A lone tryptophan, set in a loop between two cysteines, marks the binding site on this YgiT-type zinc finger protein. Beside it runs a strand bearing a glutamate, a lysine and two tyrosines, and a helix and another strand complete the surface. The structures discussed here are all models, so every effect on binding is computed rather than measured.

The target sequence is: MQRKRKNMMDTCIWCKNSKLRDGETDIEVNIAGEVVIFPGIKCKICPECGEKYYDADSEQQKHIDEITHRLHTHYKSLHLRRKLSRSGDSLLLRIPRDVEREYGLNENIEVEISAYDKKKIIIEVV

The starting design, an 85-residue minibinder, is: DYDFEVHLFEVVDGEPTEVGSKRIRIPEEDLYSPHTVTIDVGGEEVEITIKLPPQFTKKSRITLPQPVKPLGDSAKEYVVYIRRI

Folding the sequences together gives this model.
Amino acid sequence: MQRKRKNMMDTCIWCKNSKLRDGETDIEVNIAGEVVIFPGIKCKICPECGEKYYDADSEQQKHIDEITHRLHTHYKSLHLRRKLSRSGDSLLLRIPRDVEREYGLNENIEVEISAYDKKKIIIEVV
Amino acid sequence: DYDFEVHLFEVVDGEPTEVGSKRIRIPEEDLYSPHTVTIDVGGEEVEITIKLPPQFTKKSRITLPQPVKPLGDSAKEYVVYIRRI
């Protein structure tokens, strides 16, 4: 047992006696199939095992968390599942409110509809 | 889904000692929410809330120390180390 005080970010907890060194890395994050890169992120690195340590309470981490949350929310709003509904002899696709807001859609907007490989219907704002 | 090891350390006089661990599985859609984990520490259950930041989506050799306060008994000082498997 060492008699001196240890800082939680001073020593690698997996290698026990390896002193962490200051480092910087690019972080790749996969959010619903989209790759986002945060460049130049400060961390501490164990030179023996390569483990990277990030301070959960840092302003850097709060910023990463905020951006990631916004992107995740955006991608969730774009990957929606809806049943078609019927009104008389017509089939209807109800545009989700999140998509309506994201694209600024309203009843005055004209769209072009095209089909691809019998599985995709593409709706483009003209 | 993502698998994590959650390692609970009790800190006495600045010295962390591991007192328990648990493996959890989290769906990707739940990564950005706080998670409650119950860890057995010497026959007692310690309940903590953790965060799983986005660094875990692409890399498995990342540790993020988190000071935590357990629900119920807050007299002891704890830190959590989380590692993706």

At the start, binder residues 61 to 64 lie along the target strand from E51 to Y54, pairing with it through backbone hydrogen bonds. The binder's H7, F9, Y81 and R83 gather around the target's I13 and W14, while its Y32, P54 and Q55 meet the helix. Each trial makes a substitution in the binder and is compared with the baseline, the best design up to that point.

Q: The binder's loop residue T57 hydrogen-bonds to the backbone of target N30. What does T57L do?

A: Predicted binding is essentially unchanged, and threonine stays. Leucine gives up the hydrogen bond and rests against target V29, so a nonpolar contact may be making up for a polar one.

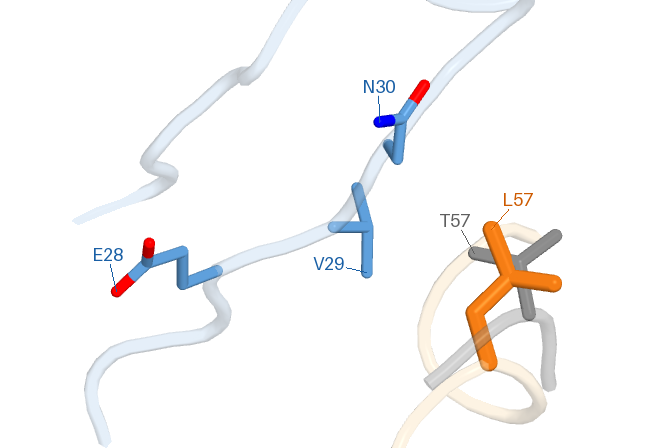
T57L is shown near target E28, V29 and N30, with the old side chain in gray, the new one in orange and target residues in blue. Throughout, dashed lines are the polar contacts of just the one model drawn; some don't hold up in repeat predictions, and the text doesn't count them.

Q: Binder L64, in the pairing strand, lies against target Y54 and A56. How does L64M fare?

A: It is a better predicted binder and becomes the baseline. Methionine keeps those neighbors and also reaches Q61 on the target helix. Its longer, flexible side chain probably fills the space between strand and helix more completely.

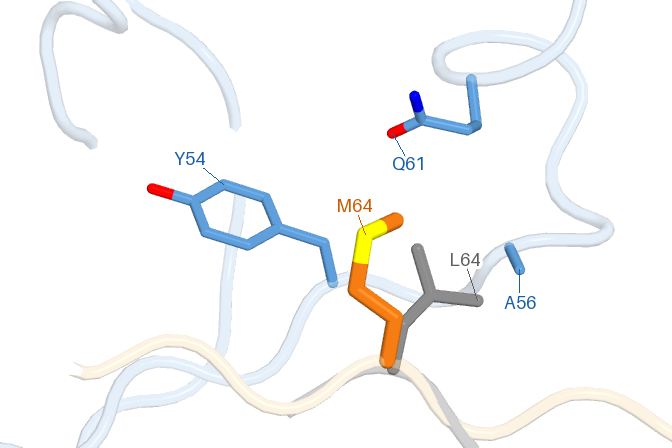
L64M is shown with target Y54, A56 and Q61.

Q: E77, in the binder's last strand, has no consistent contact with the target. What follows from shortening it with E77D?

A: The calculation disfavors the substitution, and it is dropped. Aspartate makes no lasting contact either, so the interface offers no explanation. Aspartate is generally less suited to strands than glutamate, which could matter for the binder's own fold.

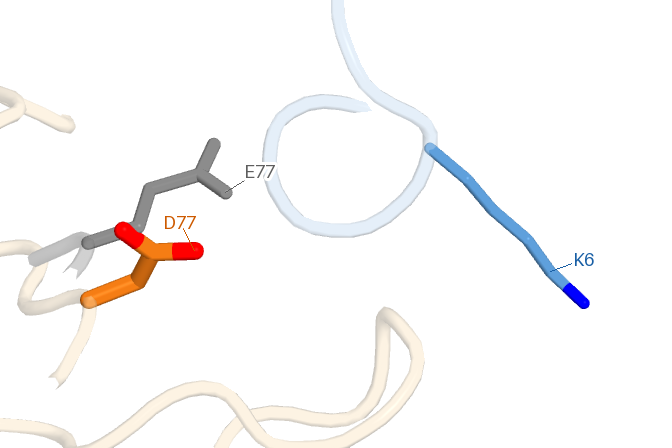
E77D is shown with target K6.

Q: What if that same glutamate, which sits clear of the target, has its charge reversed by E77R?

A: This design also ranks worse, so E77 remains. Arginine finds no stable partner on the target. Since keeping the charge and reversing it both lose ground, charge alone cannot account for the preference, and its cause is unresolved.

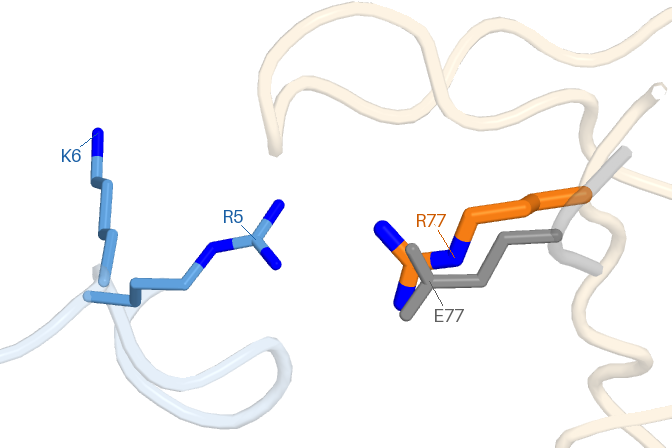
E77R is shown with target R5 and K6.

Q: Binder Y81, further along that strand, nestles against target I13 and Y53. What happens when Y81F removes its hydroxyl?

A: Predicted binding is reduced, and tyrosine is retained. Phenylalanine still touches I13 but leaves Y53 for the target's M8 and W14, while binder V11 and P16 also meet M8. The hydroxyl may help hold the ring beside Y53; the added nonpolar contacts do not appear to compensate.

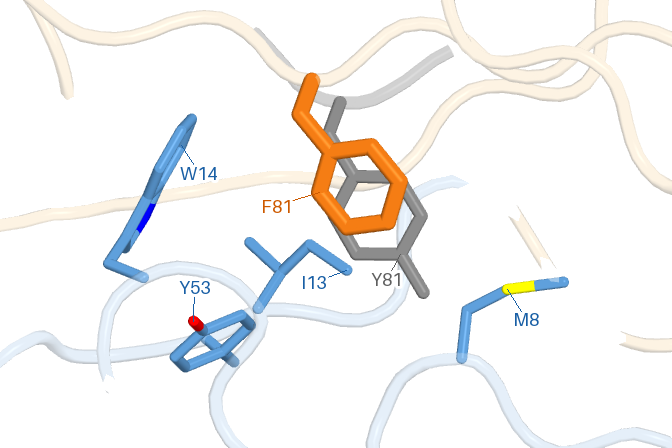
Y81F is shown with target M8, I13, W14 and Y53.

Q: In the pairing strand, binder I62 leans on target Y54. What is the effect of a polar side chain, I62Q?

A: The calculation favors it, and Q62 joins M64 in the baseline. Glutamine contacts target K52 as well as Y54. Elsewhere, binder K58 forms a salt bridge with target E28 and binder P16 meets target I13, although binder T63 loses its hydrogen bonds to target W14 and E51. An amide may suit the neighboring lysine better than isoleucine does, but these wider shifts leave the cause uncertain.

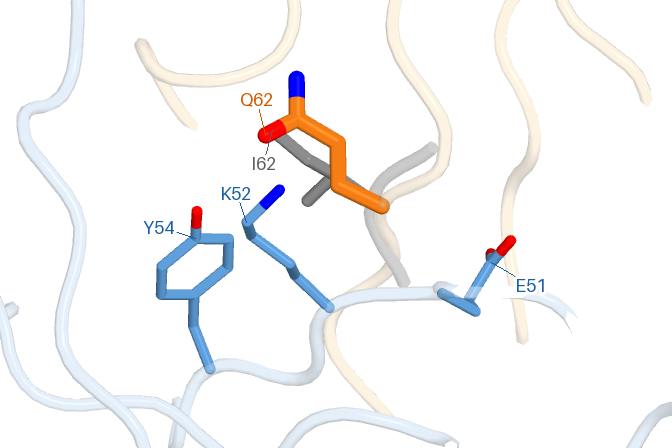
I62Q is shown with target E51, K52 and Y54.

Q: Binder E29 sits in a loop without a regular partner on the target. Does E29D alter anything?

A: The design ranks about level with the baseline and is not kept. Aspartate does form a salt bridge with target K76. A charge pair at the rim competes with water, which may be why it adds so little.

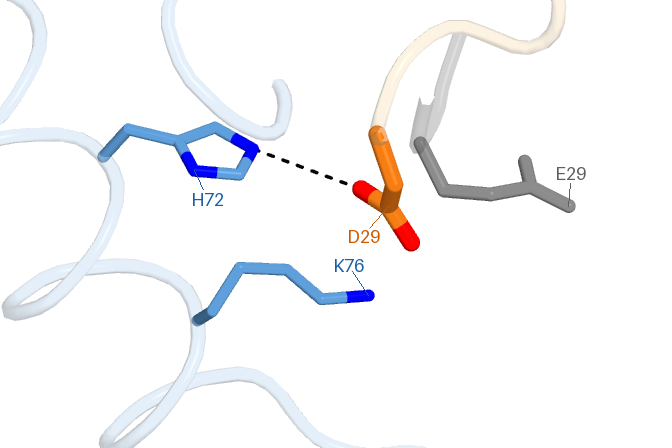
E29D is shown with target H72 and K76.

Q: Binder Q62 touches target K52 and Y54. How does the shorter amide of Q62N compare?

A: It is neither a better nor a poorer predicted binder, so glutamine stays. Asparagine hydrogen-bonds to target E51 and the backbone of K52, contacts Y53 and pairs its backbone with Y54. Meanwhile, binder H7 loses target W14, and binder F9 and P16 shift from target I13 to M8. Gains and losses may cancel, and either amide seems to suit the position.

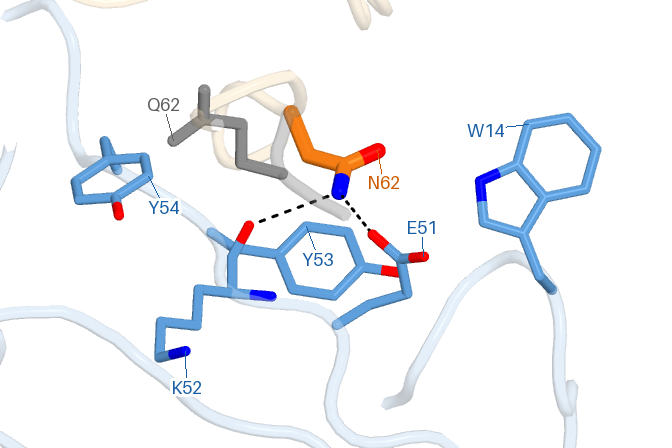
Q62N is shown with target W14, E51, K52, Y53 and Y54.

Q: Binder P65 continues the pairing strand and rests on target M8, M9 and Y53. What comes of P65R?

A: Predicted binding is improved, and R65 enters the baseline. Arginine keeps the M8 contact, forms a salt bridge with target D55 and makes backbone hydrogen bonds with target Y54 and A56. Binder T63 also regains its bond to target W14. Proline has no backbone NH to donate, so replacing it plausibly lets the strands pair further. This trial alone cannot separate that effect from the salt bridge.

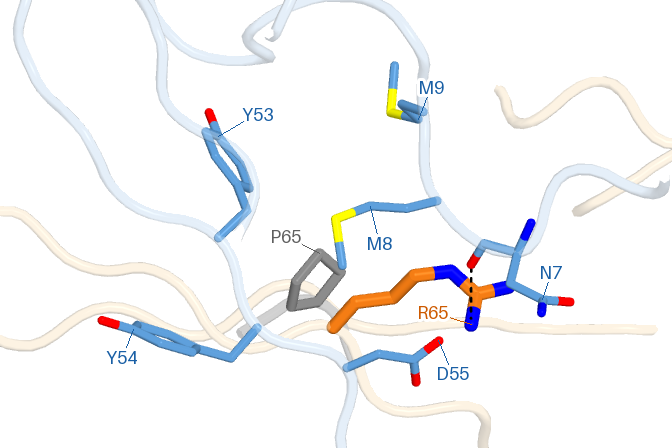
P65R is shown with target N7, M8, M9, Y53, Y54 and D55.

Q: Binder M64 now contacts target Y54, D55, A56 and Q61. How does an aromatic ring do there, in M64F?

A: The calculation has no clear preference, and methionine is kept. Phenylalanine loses D55 but holds Y54, A56 and Q61. Reaching Q61, which the original leucine does not, may be what matters about both side chains.

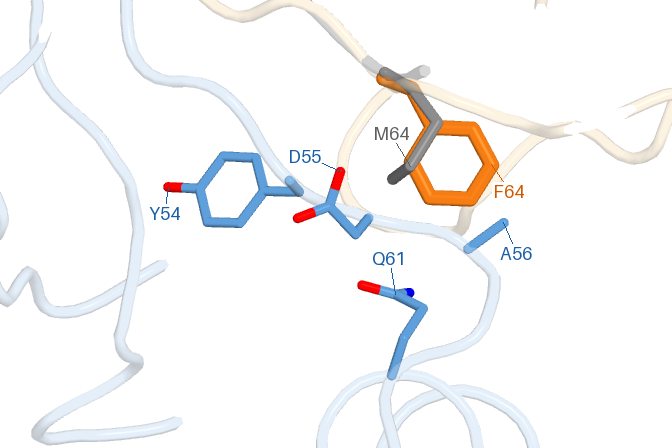
M64F is shown with target Y54, D55, A56 and Q61.

Q: In the middle of the pairing strand, binder T63 hydrogen-bonds to target W14 and E51 and lies against E51 and Y53. What does the similarly shaped valine of T63V do?

A: The result is a poorer predicted binder, and it is set aside. Valine preserves the backbone pairing with target K52 and Y54 and touches W14, E51 and Y53, but its side chain cannot hydrogen-bond. Putting a methyl where the tryptophan and glutamate had a hydroxyl partner is the likely cost.

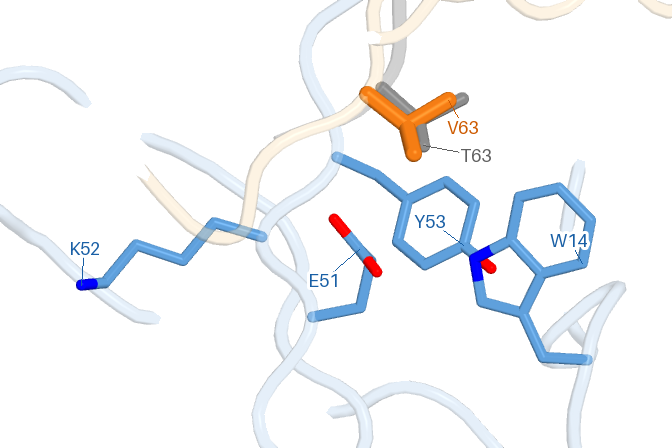
T63V is shown with target W14, E51, K52 and Y53.

Q: E15, in the binder's second strand, makes no persistent contact with the target. Does E15V matter?

A: Predicted binding holds about steady, and the baseline stands. Valine does not engage the target either, consistent with a position outside the working interface.

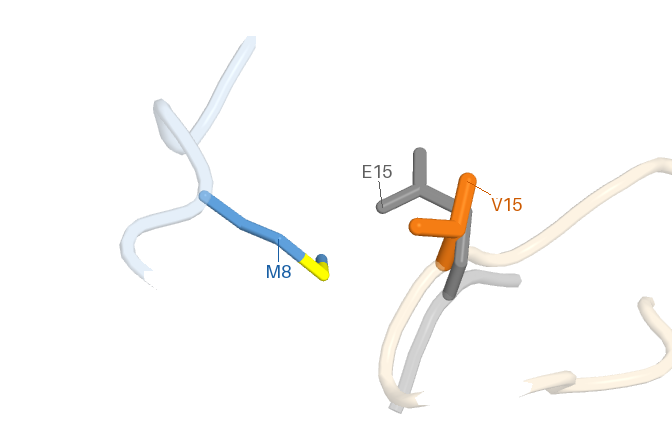
E15V is shown with target M8.

Q: The binder's loop residue K58 lies against target E28. What is the outcome of K58F?

A: It ranks much the same, and lysine remains. The ring spreads across target E28, V29, N30 and V35. Its broader footprint may be offset by the loss of a positive charge near E28, though the contacts do not settle this.

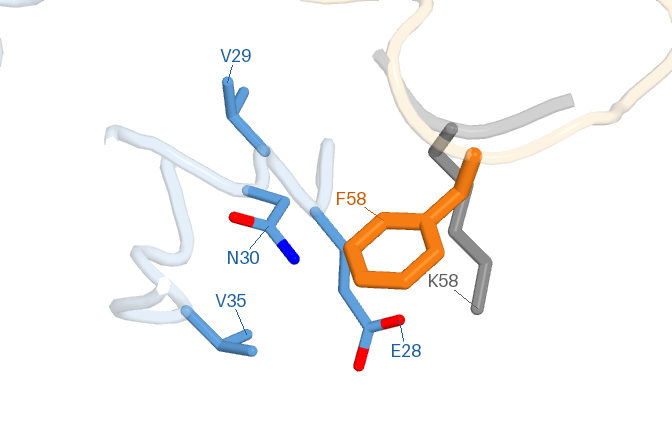
K58F is shown with target E28, V29, N30 and V35.

Q: H7, in the binder's first strand, touches target W14. How does the smaller residue of H7N fare?

A: No real change in predicted binding appears, so histidine is left in place. Asparagine also touches W14, suggesting that this contact does not require a ring.

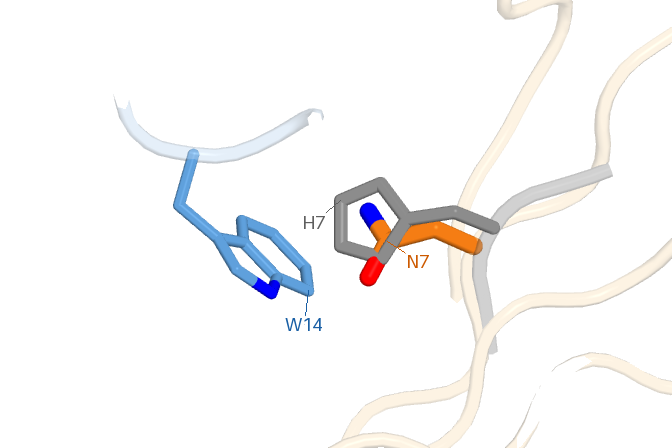
H7N is shown with target W14.

Q: Binder R65 touches target M8, forms a salt bridge with D55 and pairs its backbone with Y54 and A56. What happens with R65L?

A: The two designs rank about equally, and arginine is carried on. Leucine loses the salt bridge, contacts target R5 and M8, and keeps the backbone hydrogen bonds. The earlier gain over proline therefore probably owes more to backbone pairing than to charge.

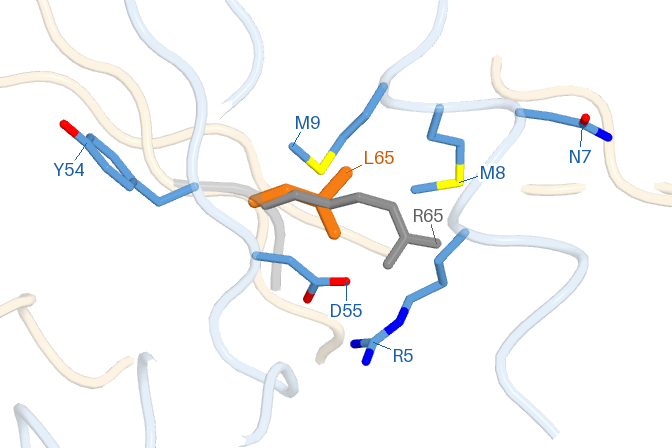
R65L is shown with target R5, N7, M8, M9, Y54 and D55.

Q: Binder P67, further along the same strand, rests against target D57. What does P67D do?

A: Predicted binding is about the same, and the substitution is not adopted. The new residue makes a backbone hydrogen bond to D57 but also brings a negative charge close to that aspartate. The bond and the repulsion may balance.

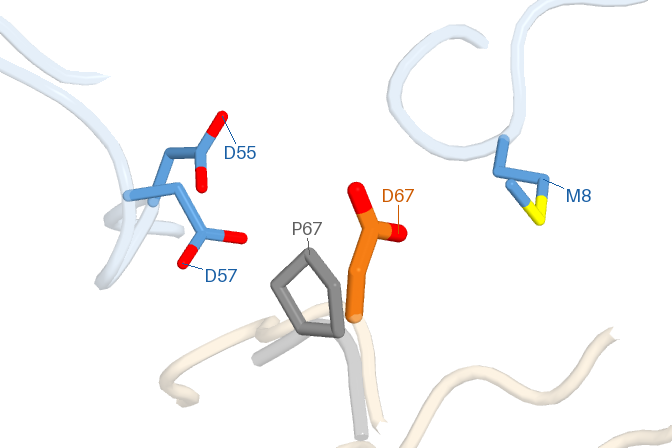
P67D is shown with target M8, D55 and D57.

The best design overall carries I62Q+L64M+P65R. It ranks far better than the starting design in predicted binding, and its interface is modeled with confidence.

Its sequence is: DYDFEVHLFEVVDGEPTEVGSKRIRIPEEDLYSPHTVTIDVGGEEVEITIKLPPQFTKKSRQTMRQPVKPLGDSAKEYVVYIRRI

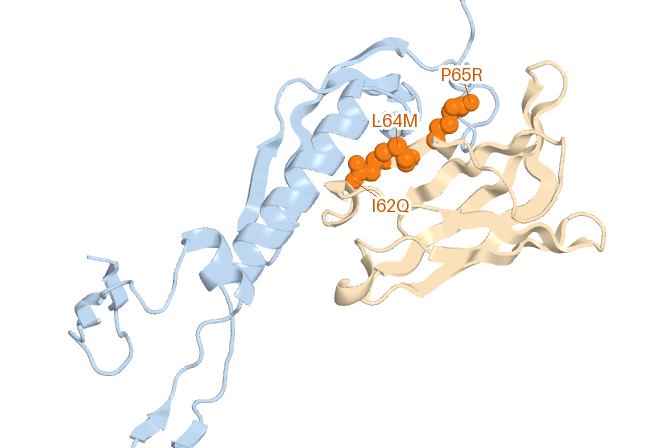
The final complex is shown with the target in pale blue, the binder in pale orange and the side chains that differ from the start as orange spheres.

For this target, the predictions favor a binder strand that pairs with the target backbone from K52 through A56. Along it, they favor an amide at binder position 62, threonine at 63 to hydrogen-bond with target W14 and E51, and methionine or phenylalanine at 64 to reach target Q61. Position 65 appears to need a free backbone NH, which arginine and leucine both supply. Beyond that strand, the models prefer tyrosine at binder position 81, against target I13 and Y53, and glutamate at 77 for reasons the contacts do not reveal. Binder positions 7, 15, 29, 57, 58 and 67 tolerate the substitutions tried, with no predicted gain even where new contacts form. The calculation argues against proline at 65, removing the hydroxyl at 63 or 81, and aspartate or arginine at 77.